# Mutating an antibody Fv against a DsrE/DsrF family protein

The target was an intracellular sulfur oxidation DsrE/DsrF family protein from Pseudomonadota.

Target sequence: MSENAVMRVVLHAPTPDALLRARNNAANLLREAPKAQIKIVVNAQAVVAALDSPHETLDAATWLCPNTLQRANRQTRDPLQVLPHGAILELAQLQQEGWLYVRA

Starting Fv, with the heavy chain (HC) and light chain (LC) each numbered sequentially: VH: QITLKESGPTLVKPTQTLTLTCTFSGFSFDDPEVYLSWIRQPPGKALEWLALINRKGNSANNPSLKSRLTVTKDTSKNQVVLTMTNMDPVDTATYYCARVSEDFIIQYWGQGTLVTVSS VL: DIQMTQSPSSLSTSVGDRVTITCRASQGIYDDLAWYQQKPGKAPKLLIYEASTLQSGVASRFSGSGSGTDFTFTISSLQPEDVATYFCQQYDSKPPTFGQGTKLEIK

A model of the two together, with the target as the first chain:
């Protein structure tokens, strides 16, 4: 039984600089472990940064905090994803499910 | 004025289930940026986070305890309830209810209630 | 989990003295550190967040500093009402973790 056959990593980006690092970290990880599952979870000031600076391949794995979207009076765009709840709860649930947490 | 108050039994026997109620006032648990949390402190040891719950009742537990913990809410009573199964003497602690921010900064704490687990 | 090591575990000093309490994280946590005060028989109270930002309504004699792994909490001139237990909390990684506390007493 190989429950560890697929690495699952959540990269947390609360700032614009952290978003840049998370994108680089995700790209590097996927190059070295192509079967890894990655989520980039974005809250705080990084949400607006993600909206304004598209990433061709990683936007589909990028999840925005809905509370920050509402506070900024912004709409998401495809292929960015929106979390079903605030980032704090999502990050806690992912770790409870065994995702490896990396603060970018 | 924001307040949180823990209530429930102060003595529990090993293997029993603990149920604690947090009654809060001074804010509405209808704000998506507001979270409630349970935290405990065993005597002489560091505080330990137990669980988090949002206004819709979605929750997350500390992974080390997750199968033992259930957190629910009763918005009509301004209450959040912690249930912890299979209590053991090592679970003797002061249990706190708290209001936390989106960043997990603990903004308001309850007074705490000591729960002793012994025969 | 990130272990928070706080020192000293207790401290006894005089009114007017400078008090220094340290908190060390087992790995870098940027400035995602909070300090709390708990007076005997009372609920804990947030004093400082983001390592050095004073919470609204908190006296200016309280301060915090540090980043990465090493953090310091300071009371510039101890007052009688500052008798309490002080503890740190990291919020960089979920689950959050806490220092074991420093019990502060007056000689």
């Amino acid at each position: 039984m190989s429950e560890n056959a697929v690495m699952r990593v959540v990269l947390h980006a609360p700032t614009p600089d952290a978003l840049l690092r998370a994108r680089n970290n995700a790209a590097n990880l996927l190059r070295e472990a192509p079967k890894a599952q990655i989520k980039i979870v974005v809250n705080a000031q990084a949400v607006v940064a993600a909206l304004d600076s598209p990433h061709e391949t990683l936007d589909a794995a990028t999840w925005l905090c809905p509370n920050t979207l509402q506070r900024a009076n912004r709409q998401t765009r495809d292929p960015l994803q929106v979390l079903p709840h605030g980032a704090i709860l999502e990050l806690a649930q992912l770790q409870q499910e065994g995702w490896l947490y990396v603060r970018a | 004025q924001i307040t949180l108050k823990e209530s429930g039994p102060t003595l529990v026997k090993p293997t029993q289930t603990l149920t604690l109620t947090c009654t809060f006032s001074g804010f509405s648990f209808d704000d998506p940026e507001v979270y409630l949390s349970w935290i405990r402190q065993p005597p002489g040891k560091a505080l330990e986070w137990l669980a988090l719950i949002n206004r819709k009742g979605n929750s997350a537990n500390n992974p080390s305890l997750k199968s033992r913990l259930t957190v629910t809410k009763d918005t009509s009573k301004n209450q959040v309830v912690l249930t912890m199964t299979n209590m053991d003497p090592v679970d003797t602690a002061t249990y706190y209810c708290a209001r936390v921010s989106e960043d997990f900064i603990i903004q308001y704490w309850g007074q705490g209630t000591l729960v002793t687990v012994s025969s | 989990d990130i272990q928070m090591t706080q020192s000293p575990s207790s401290l006894s000093t005089s009114v007017g003295d400078r008090v220094t309490i340290t908190c060390r994280a087992s790995q870098g946590i940027y400035d995602d550190l909070a300090w709390y005060q708990q007076k005997p028989g009372k609920a804990p109270k947030l004093l400082i967040y983001e390592a050095s930002t004073l919470q609204s309504g908190v006296a200016s004699r309280f301060s915090g500093s540090g980043s990465g792994t090493d953090f310091t909490f300071t009371i510039s001139s101890l007052q009688p009402e500052d008798v309490a237990t002080y503890f740190c909390q990291q919020y960089d990684s979920k689950p959050p973790t806490f220092g074991q506390g420093t019990k502060l007493e007056i000689k």

Every structure and binding outcome here came from computation, and none was measured in an experiment.

## HC E102R and LC K94T

The predicted effect of HC E102R with LC K94T on affinity was strongly detrimental. In the starting design, HC E102 formed a salt bridge with target R71, while LC K94 only grazed target I88, L91, A92 and Q95. The variant could not be placed reliably on the target. Facing R71 with another arginine probably replaced attraction with repulsion, although the threonine may also have contributed. The starting design remained the baseline.

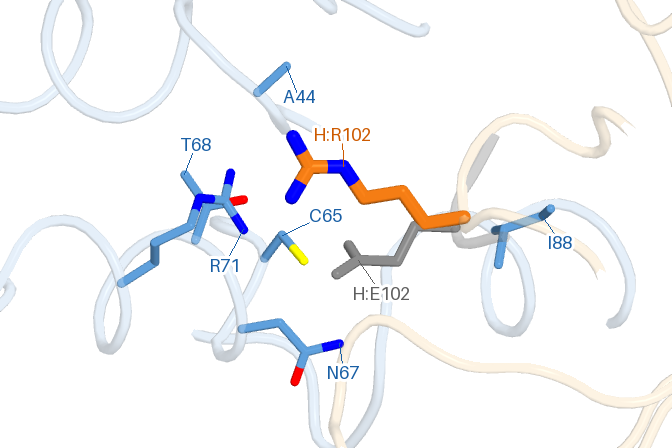
HC E102R near target N67, R71 and I88, with the old side chain in gray, the new one in orange and target residues in blue. Only one of the repeated predictions is pictured each time, with dashes for its possible hydrogen bonds; the text follows the consensus of the predictions, so the two can differ.

## HC S101L/F104Y and LC D92N/K94F

Once HC S101L/F104Y and LC D92N/K94F were introduced, the Fv became a weaker predicted binder, and the set was dropped. HC F104 had rested against target I88, which HC S101 and LC K94 only brushed, and LC D92 had paired with target R103. Asparagine removed the charge needed for that salt bridge. That was a plausible cost, but four mutations and an uncertain binding geometry left the cause open.

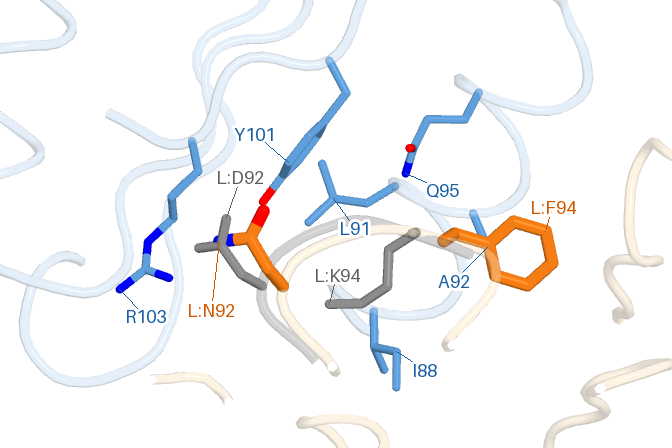
LC K94F and D92N, shown with target I88, Q95, Y101 and R103.

## HC N58S/F104W

Variant HC N58S/F104W was predicted to be strongly affinity-enhancing. In CDR-H2, N58 had made only glancing contact with target H85, L89 and Q93, whereas the shorter serine hydrogen-bonded to Q93. In CDR-H3, tryptophan kept the packing against target I88 and offered a broader aromatic face. LC K94 also settled against target Y101. Either mutation, or both, could have supplied the gain, and the pair became the new baseline.

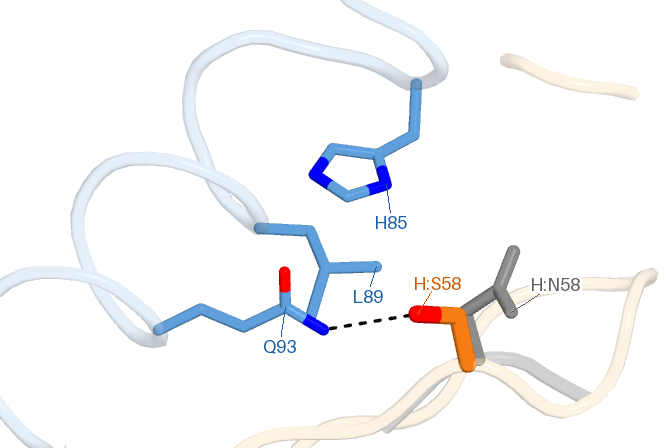
HC N58S beside target H85, L89 and Q93.

## HC S59I/N61H/W104F and LC K94T

The HC S59I/N61H/W104F and LC K94T variant was predicted to associate far less readily than the baseline and was discarded. Main-chain hydrogen bonds had linked HC S59, HC N61 and LC K94 to target Q93, Q96 and Q95, respectively. No trustworthy pose emerged. The new side chains may have disturbed those backbones, and returning to phenylalanine left a smaller ring for target I88.

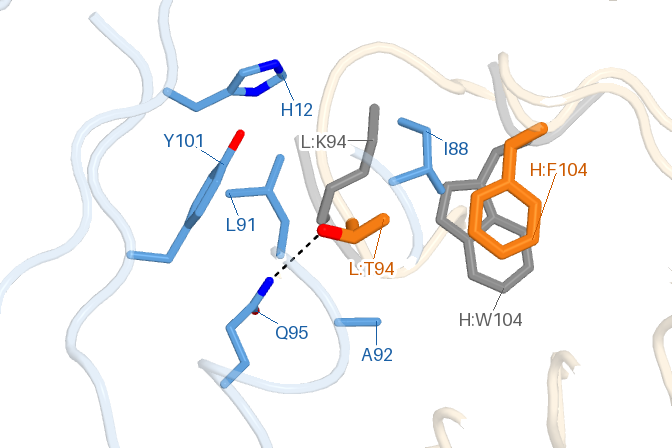
LC K94T and HC W104F around target I88, A92, Q95 and Y101.

## HC P32T/N61E

Basically, HC P32T/N61E pushed predicted binding sharply downward, so neither mutation was kept. Both original residues had hydrogen-bonded through their backbones, HC P32 to target N67 and HC N61 to target Q96. Losing proline could have loosened CDR-H1, and glutamate added a charge beside a neutral partner. These remained guesses because the complex could not be modelled with confidence.

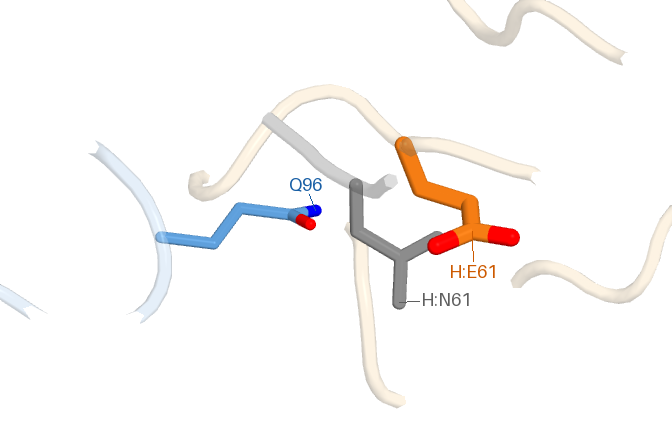
HC N61E next to target Q96.

## HC E102D

When HC E102D went into the binder, predicted affinity held about level. Aspartate preserved both the salt bridge to target R71 and the hydrogen bond to target N67, and added some packing against N67. The site apparently accepted a carboxylate on either length of side chain. The baseline kept its glutamate.

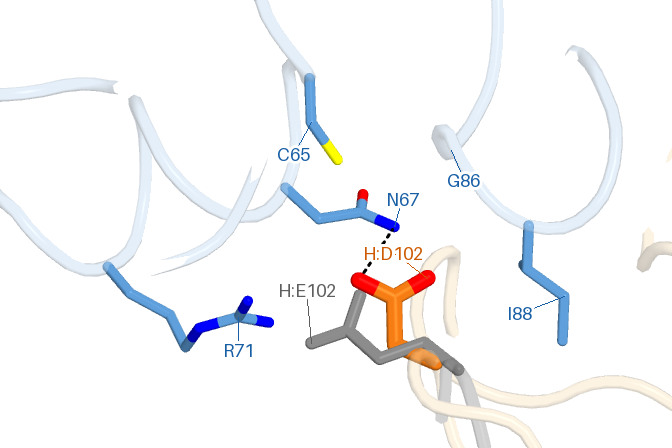
HC E102D with target C65, N67 and R71.

## HC E33N

For HC E33N, the computed effect on affinity was detrimental. This CDR-H1 glutamate had lain against target N67 and R71 and formed a salt bridge with the arginine. The shorter, neutral asparagine managed only a hydrogen bond to R71. As a lone mutation, it suggested that charge and reach mattered here even with HC E102 available to the same arginine. HC E33 stayed.

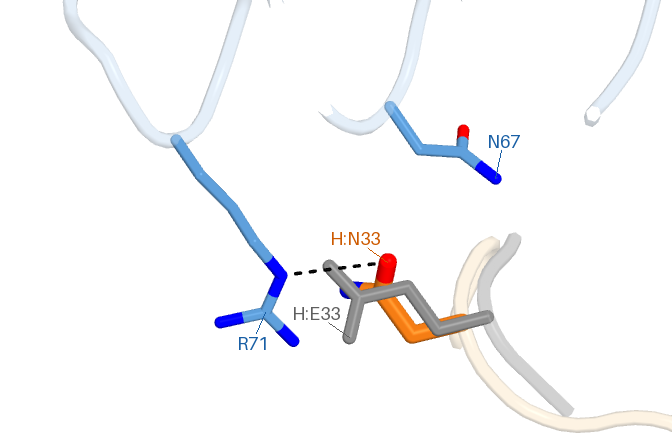
HC E33N facing target N67 and R71.

## HC L52D and LC S93I/K94Y/P95G

With HC L52D and LC S93I/K94Y/P95G introduced, the Fv became a much weaker binder in the prediction, and the baseline stood. HC L52 had covered target I88 and L89, a greasy surface where burying aspartate would be costly. In CDR-L3, K94 had engaged target Q95 and Y101 while its two neighbors made little contact, and exchanging proline for glycine probably made that loop floppier. There was no dependable structure to check either idea against.

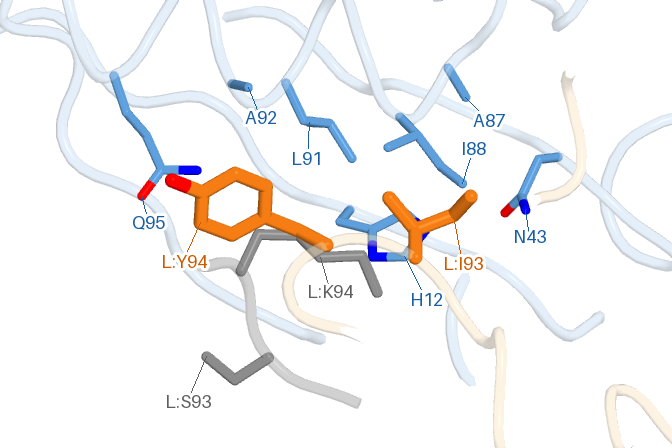
LC K94Y and S93I, drawn with target H12, I88, L91 and Q95.

## LC S93M

Variant LC S93M came out as affinity-preserving in the calculation. Serine had scarcely reached target Y101, whereas methionine lay against both Y101 and R103. Meanwhile, LC Y30 lost its own packing on target R103, so the gain and loss may have cancelled. The mutation was not carried forward.

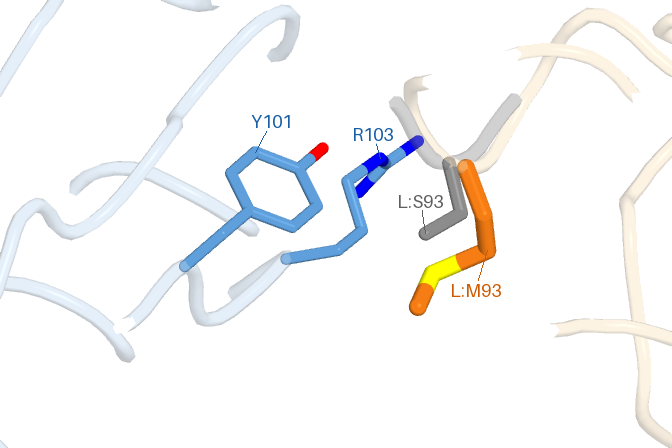
LC S93M alongside target Y101 and R103.

## HC D30N/N54D/R55H/S58N

The target was expected to associate less readily with HC D30N/N54D/R55H/S58N than with the baseline, which was retained. HC positions 30 and 55 had no persistent target contact before or after, and HC position 54 stayed against target L89. The clearest change was at HC 58, where asparagine gave up serine's hydrogen bond to target Q93 and leaned on L89 instead. That fitted a useful role for serine, though placing the charge of HC D54 beside a leucine could also have hurt.

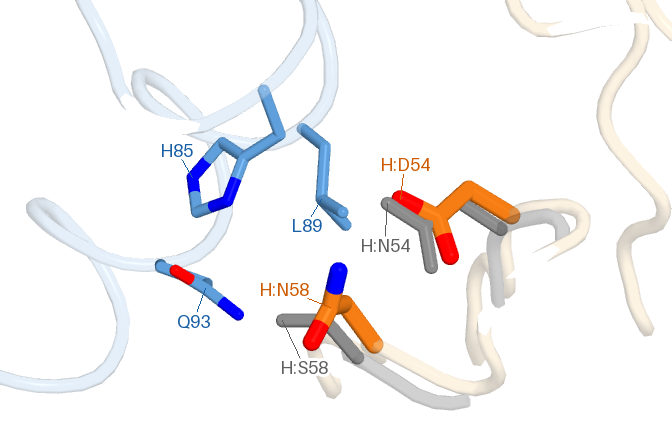
HC S58N and N54D near target H85, L89 and Q93.

## HC N61Q and LC D92R

In short, HC N61Q with LC D92R drove modelled binding steeply downward, and both were dropped. LC D92 had packed against target R103 and formed a salt bridge with it, so reversing the charge probably set two arginines against each other. The variant had no well-defined pose, however, and disruption of the backbone bond from HC N61 to target Q96 could not be excluded.

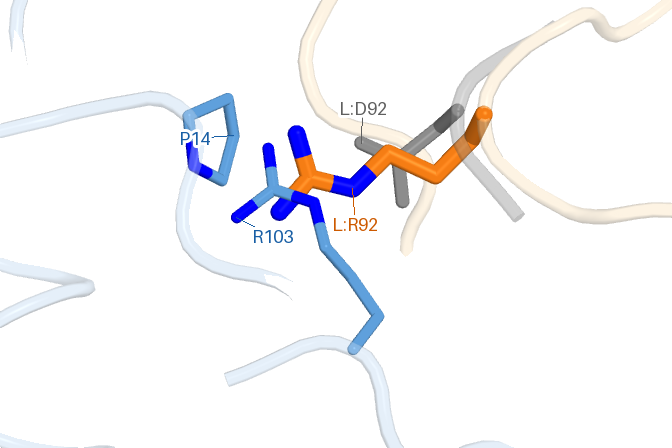
LC D92R laid onto the baseline's pose, with target P14 and R103.

## HC Y35K

When HC Y35K was put into the binder, predicted affinity fell a long way. Tyrosine had done two jobs, hydrogen-bonding to the backbone of target G86 and packing against target I88. Lysine's contacts could not be assigned reliably, but a flexible, charged side chain was presumably a poor substitute for an aromatic ring on this hydrophobic patch. The tyrosine stayed.

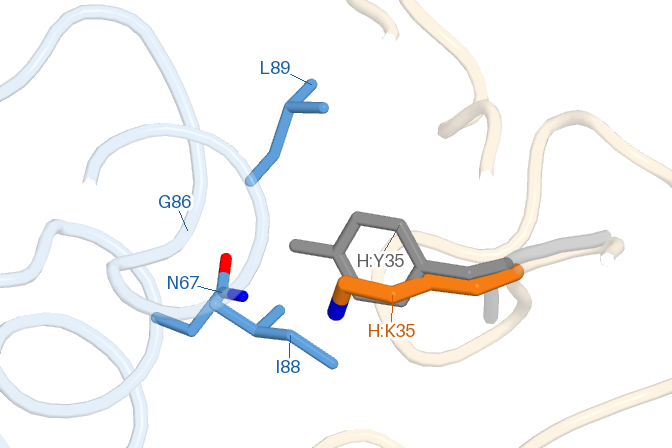
HC Y35K superimposed on the baseline's pose, near target G86, I88 and L89.

## HC S59T

The expected effect of HC S59T on affinity was severely detrimental, and serine was retained. The backbone hydrogen bond to target Q93 survived. Farther away, LC K94 lost its packing against target Y101, and LC Y30 gained a hydrogen bond to the backbone of target A104. The extra methyl may have shifted how the Fv sat, but the contacts did not explain so large a loss.

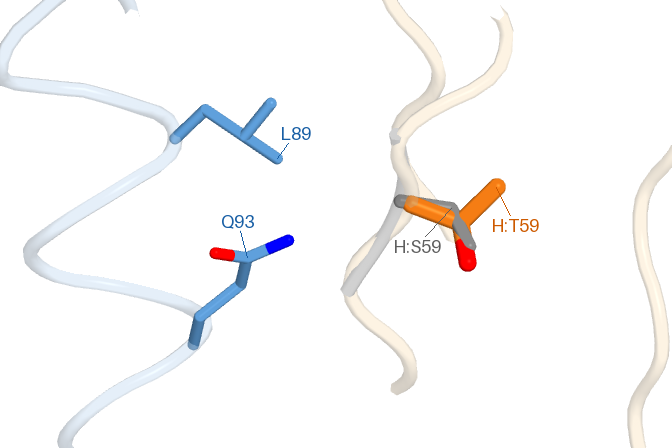
HC S59T beside target L89 and Q93.

## LC K94I

Once LC K94I was introduced, the Fv became a tighter predicted binder. Lysine had packed against target Y101 and made a backbone hydrogen bond to target Q95. Isoleucine kept both, added a backbone bond to Y101, and nestled against target I88, L91 and A92. A compact hydrophobic side chain seemed to suit this nonpolar helix face better than a long, charged one. The gain belonged to this single mutation, which joined the baseline.

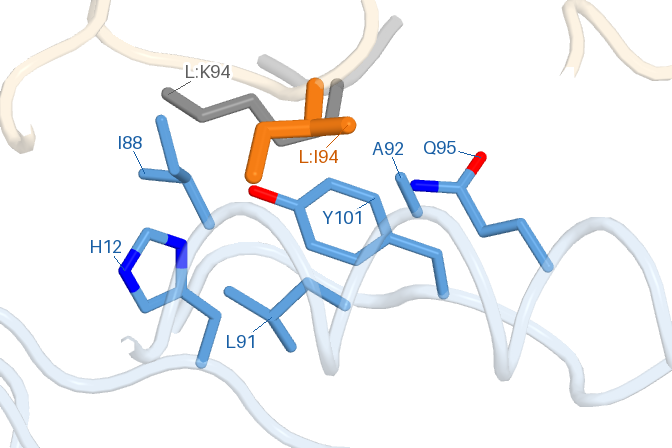
LC K94I among target I88, L91, A92, Q95 and Y101.

## HC N54D/S58N/S101D and LC I94F

Variant HC N54D/S58N/S101D with LC I94F was computed to be strongly affinity-lowering and was set aside. LC F94 touched target A92 and Q95 but lacked isoleucine's backbone bonds and its packing on I88, L91 and Y101, perhaps because the ring fitted poorly. HC N58 lost the hydrogen bond to target Q93, while HC D54 and D101 brought charges near target L89 and I88.

Contacts also shifted elsewhere. LC D32 gained a salt bridge to target R103, and LC D92 and S93 engaged target Y101, but HC L52, A60 and P63 lost packing on target I88, Q93 and Q95, respectively. No one mutation could be singled out.

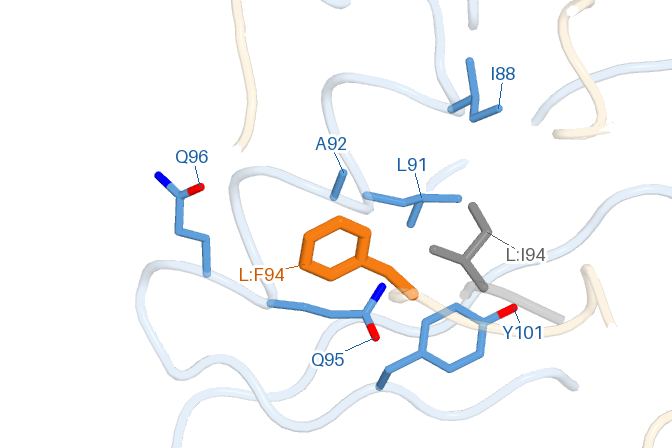
LC I94F with target I88, L91, A92, Q95 and Y101.

## HC V34I/S101N/E102D/D103Y

The HC V34I/S101N/E102D/D103Y variant was predicted to associate more readily than the baseline. HC D103 had made no lasting target contact, whereas tyrosine there hydrogen-bonded to target R71. HC D102 maintained the bonds to target N67 and R71 and added packing on N67. HC position 34 still lacked a steady contact, and HC position 101 still only skimmed target I88.

Since HC E102D alone had been neutral, the tyrosine was a plausible source of the gain, but it was never tested separately. All four mutations were carried forward.

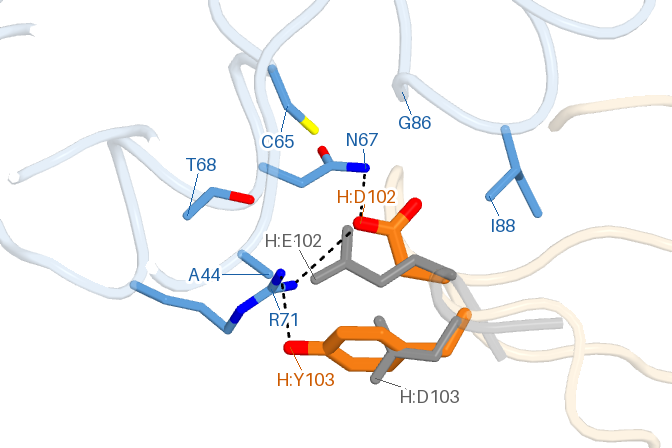
HC E102D and D103Y near target N67, T68 and R71.

## HC L52I/A60M

Basically, HC L52I/A60M sent predicted binding far downward, leaving the baseline unchanged. HC L52 had sat against target I88 and L89, and HC A60 against target A92 and Q93. The variant yielded no convincing pose. Moving the leucine's branch point or replacing a methyl group with a long methionine may have crowded the target helix.

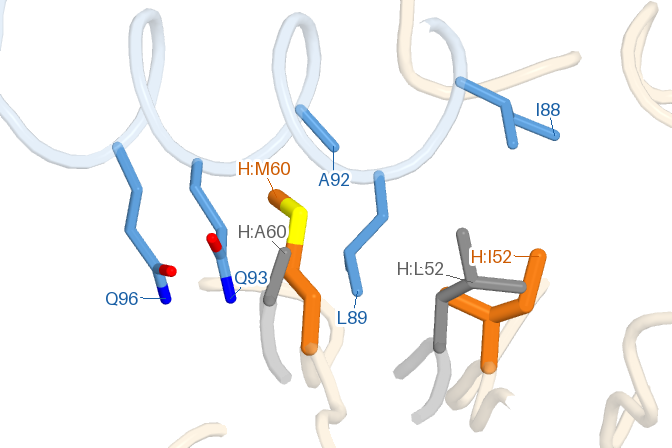
HC A60M and L52I along target I88, L89, A92 and Q93.

## The best design and what the predictions favored

The best design carried HC V34I/N58S/S101N/E102D/D103Y/F104W and LC K94I. It had a confidently modelled interface and was predicted to bind far better than the starting Fv.

Its sequence: VH: QITLKESGPTLVKPTQTLTLTCTFSGFSFDDPEIYLSWIRQPPGKALEWLALINRKGSSANNPSLKSRLTVTKDTSKNQVVLTMTNMDPVDTATYYCARVNDYWIIQYWGQGTLVTVSS VL: DIQMTQSPSSLSTSVGDRVTITCRASQGIYDDLAWYQQKPGKAPKLLIYEASTLQSGVASRFSGSGSGTDFTFTISSLQPEDVATYFCQQYDSIPPTFGQGTKLEIK

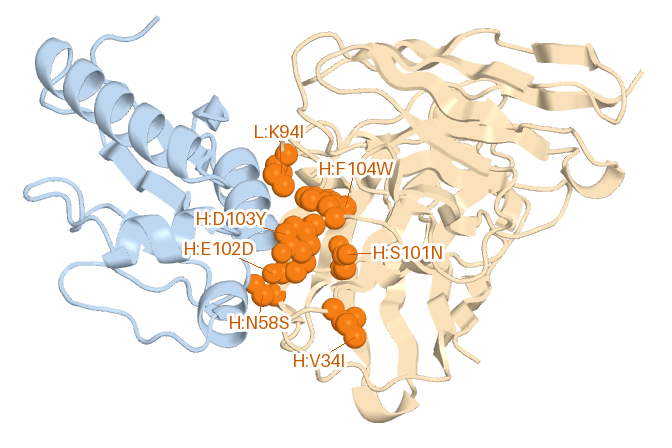
The whole final complex, with the target in pale blue, the binder in pale orange and side chains that differ from the start as orange spheres.

The predictions favored close nonpolar packing on the target helix carrying I88, L89, L91 and A92. Aromatic rings at HC 35 and 104, leucine at HC 52, a small alanine at HC 60 and isoleucine at LC 94 supplied it, helped by framework HC W49. Single mutations supported the choices at HC 35 and LC 94 most directly.

Around that patch, the favored contacts were polar. HC S58 and the backbones of HC S59, HC N61 and LC I94 hydrogen-bonded to the target's glutamines Q93, Q95 and Q96. Target R71 was best served by glutamate at HC 33 and either acid at HC 102, joined by HC Y103, while target R103 paired with LC D92.

The predictions disfavored lysine at HC 35, asparagine at HC 33 and even the conservative threonine at HC 59. Less certainly, because the mutations came in groups, they also argued against positive charges facing the target's arginines, acids beside its hydrophobic patch, and bulkier side chains at HC 60 or LC 94.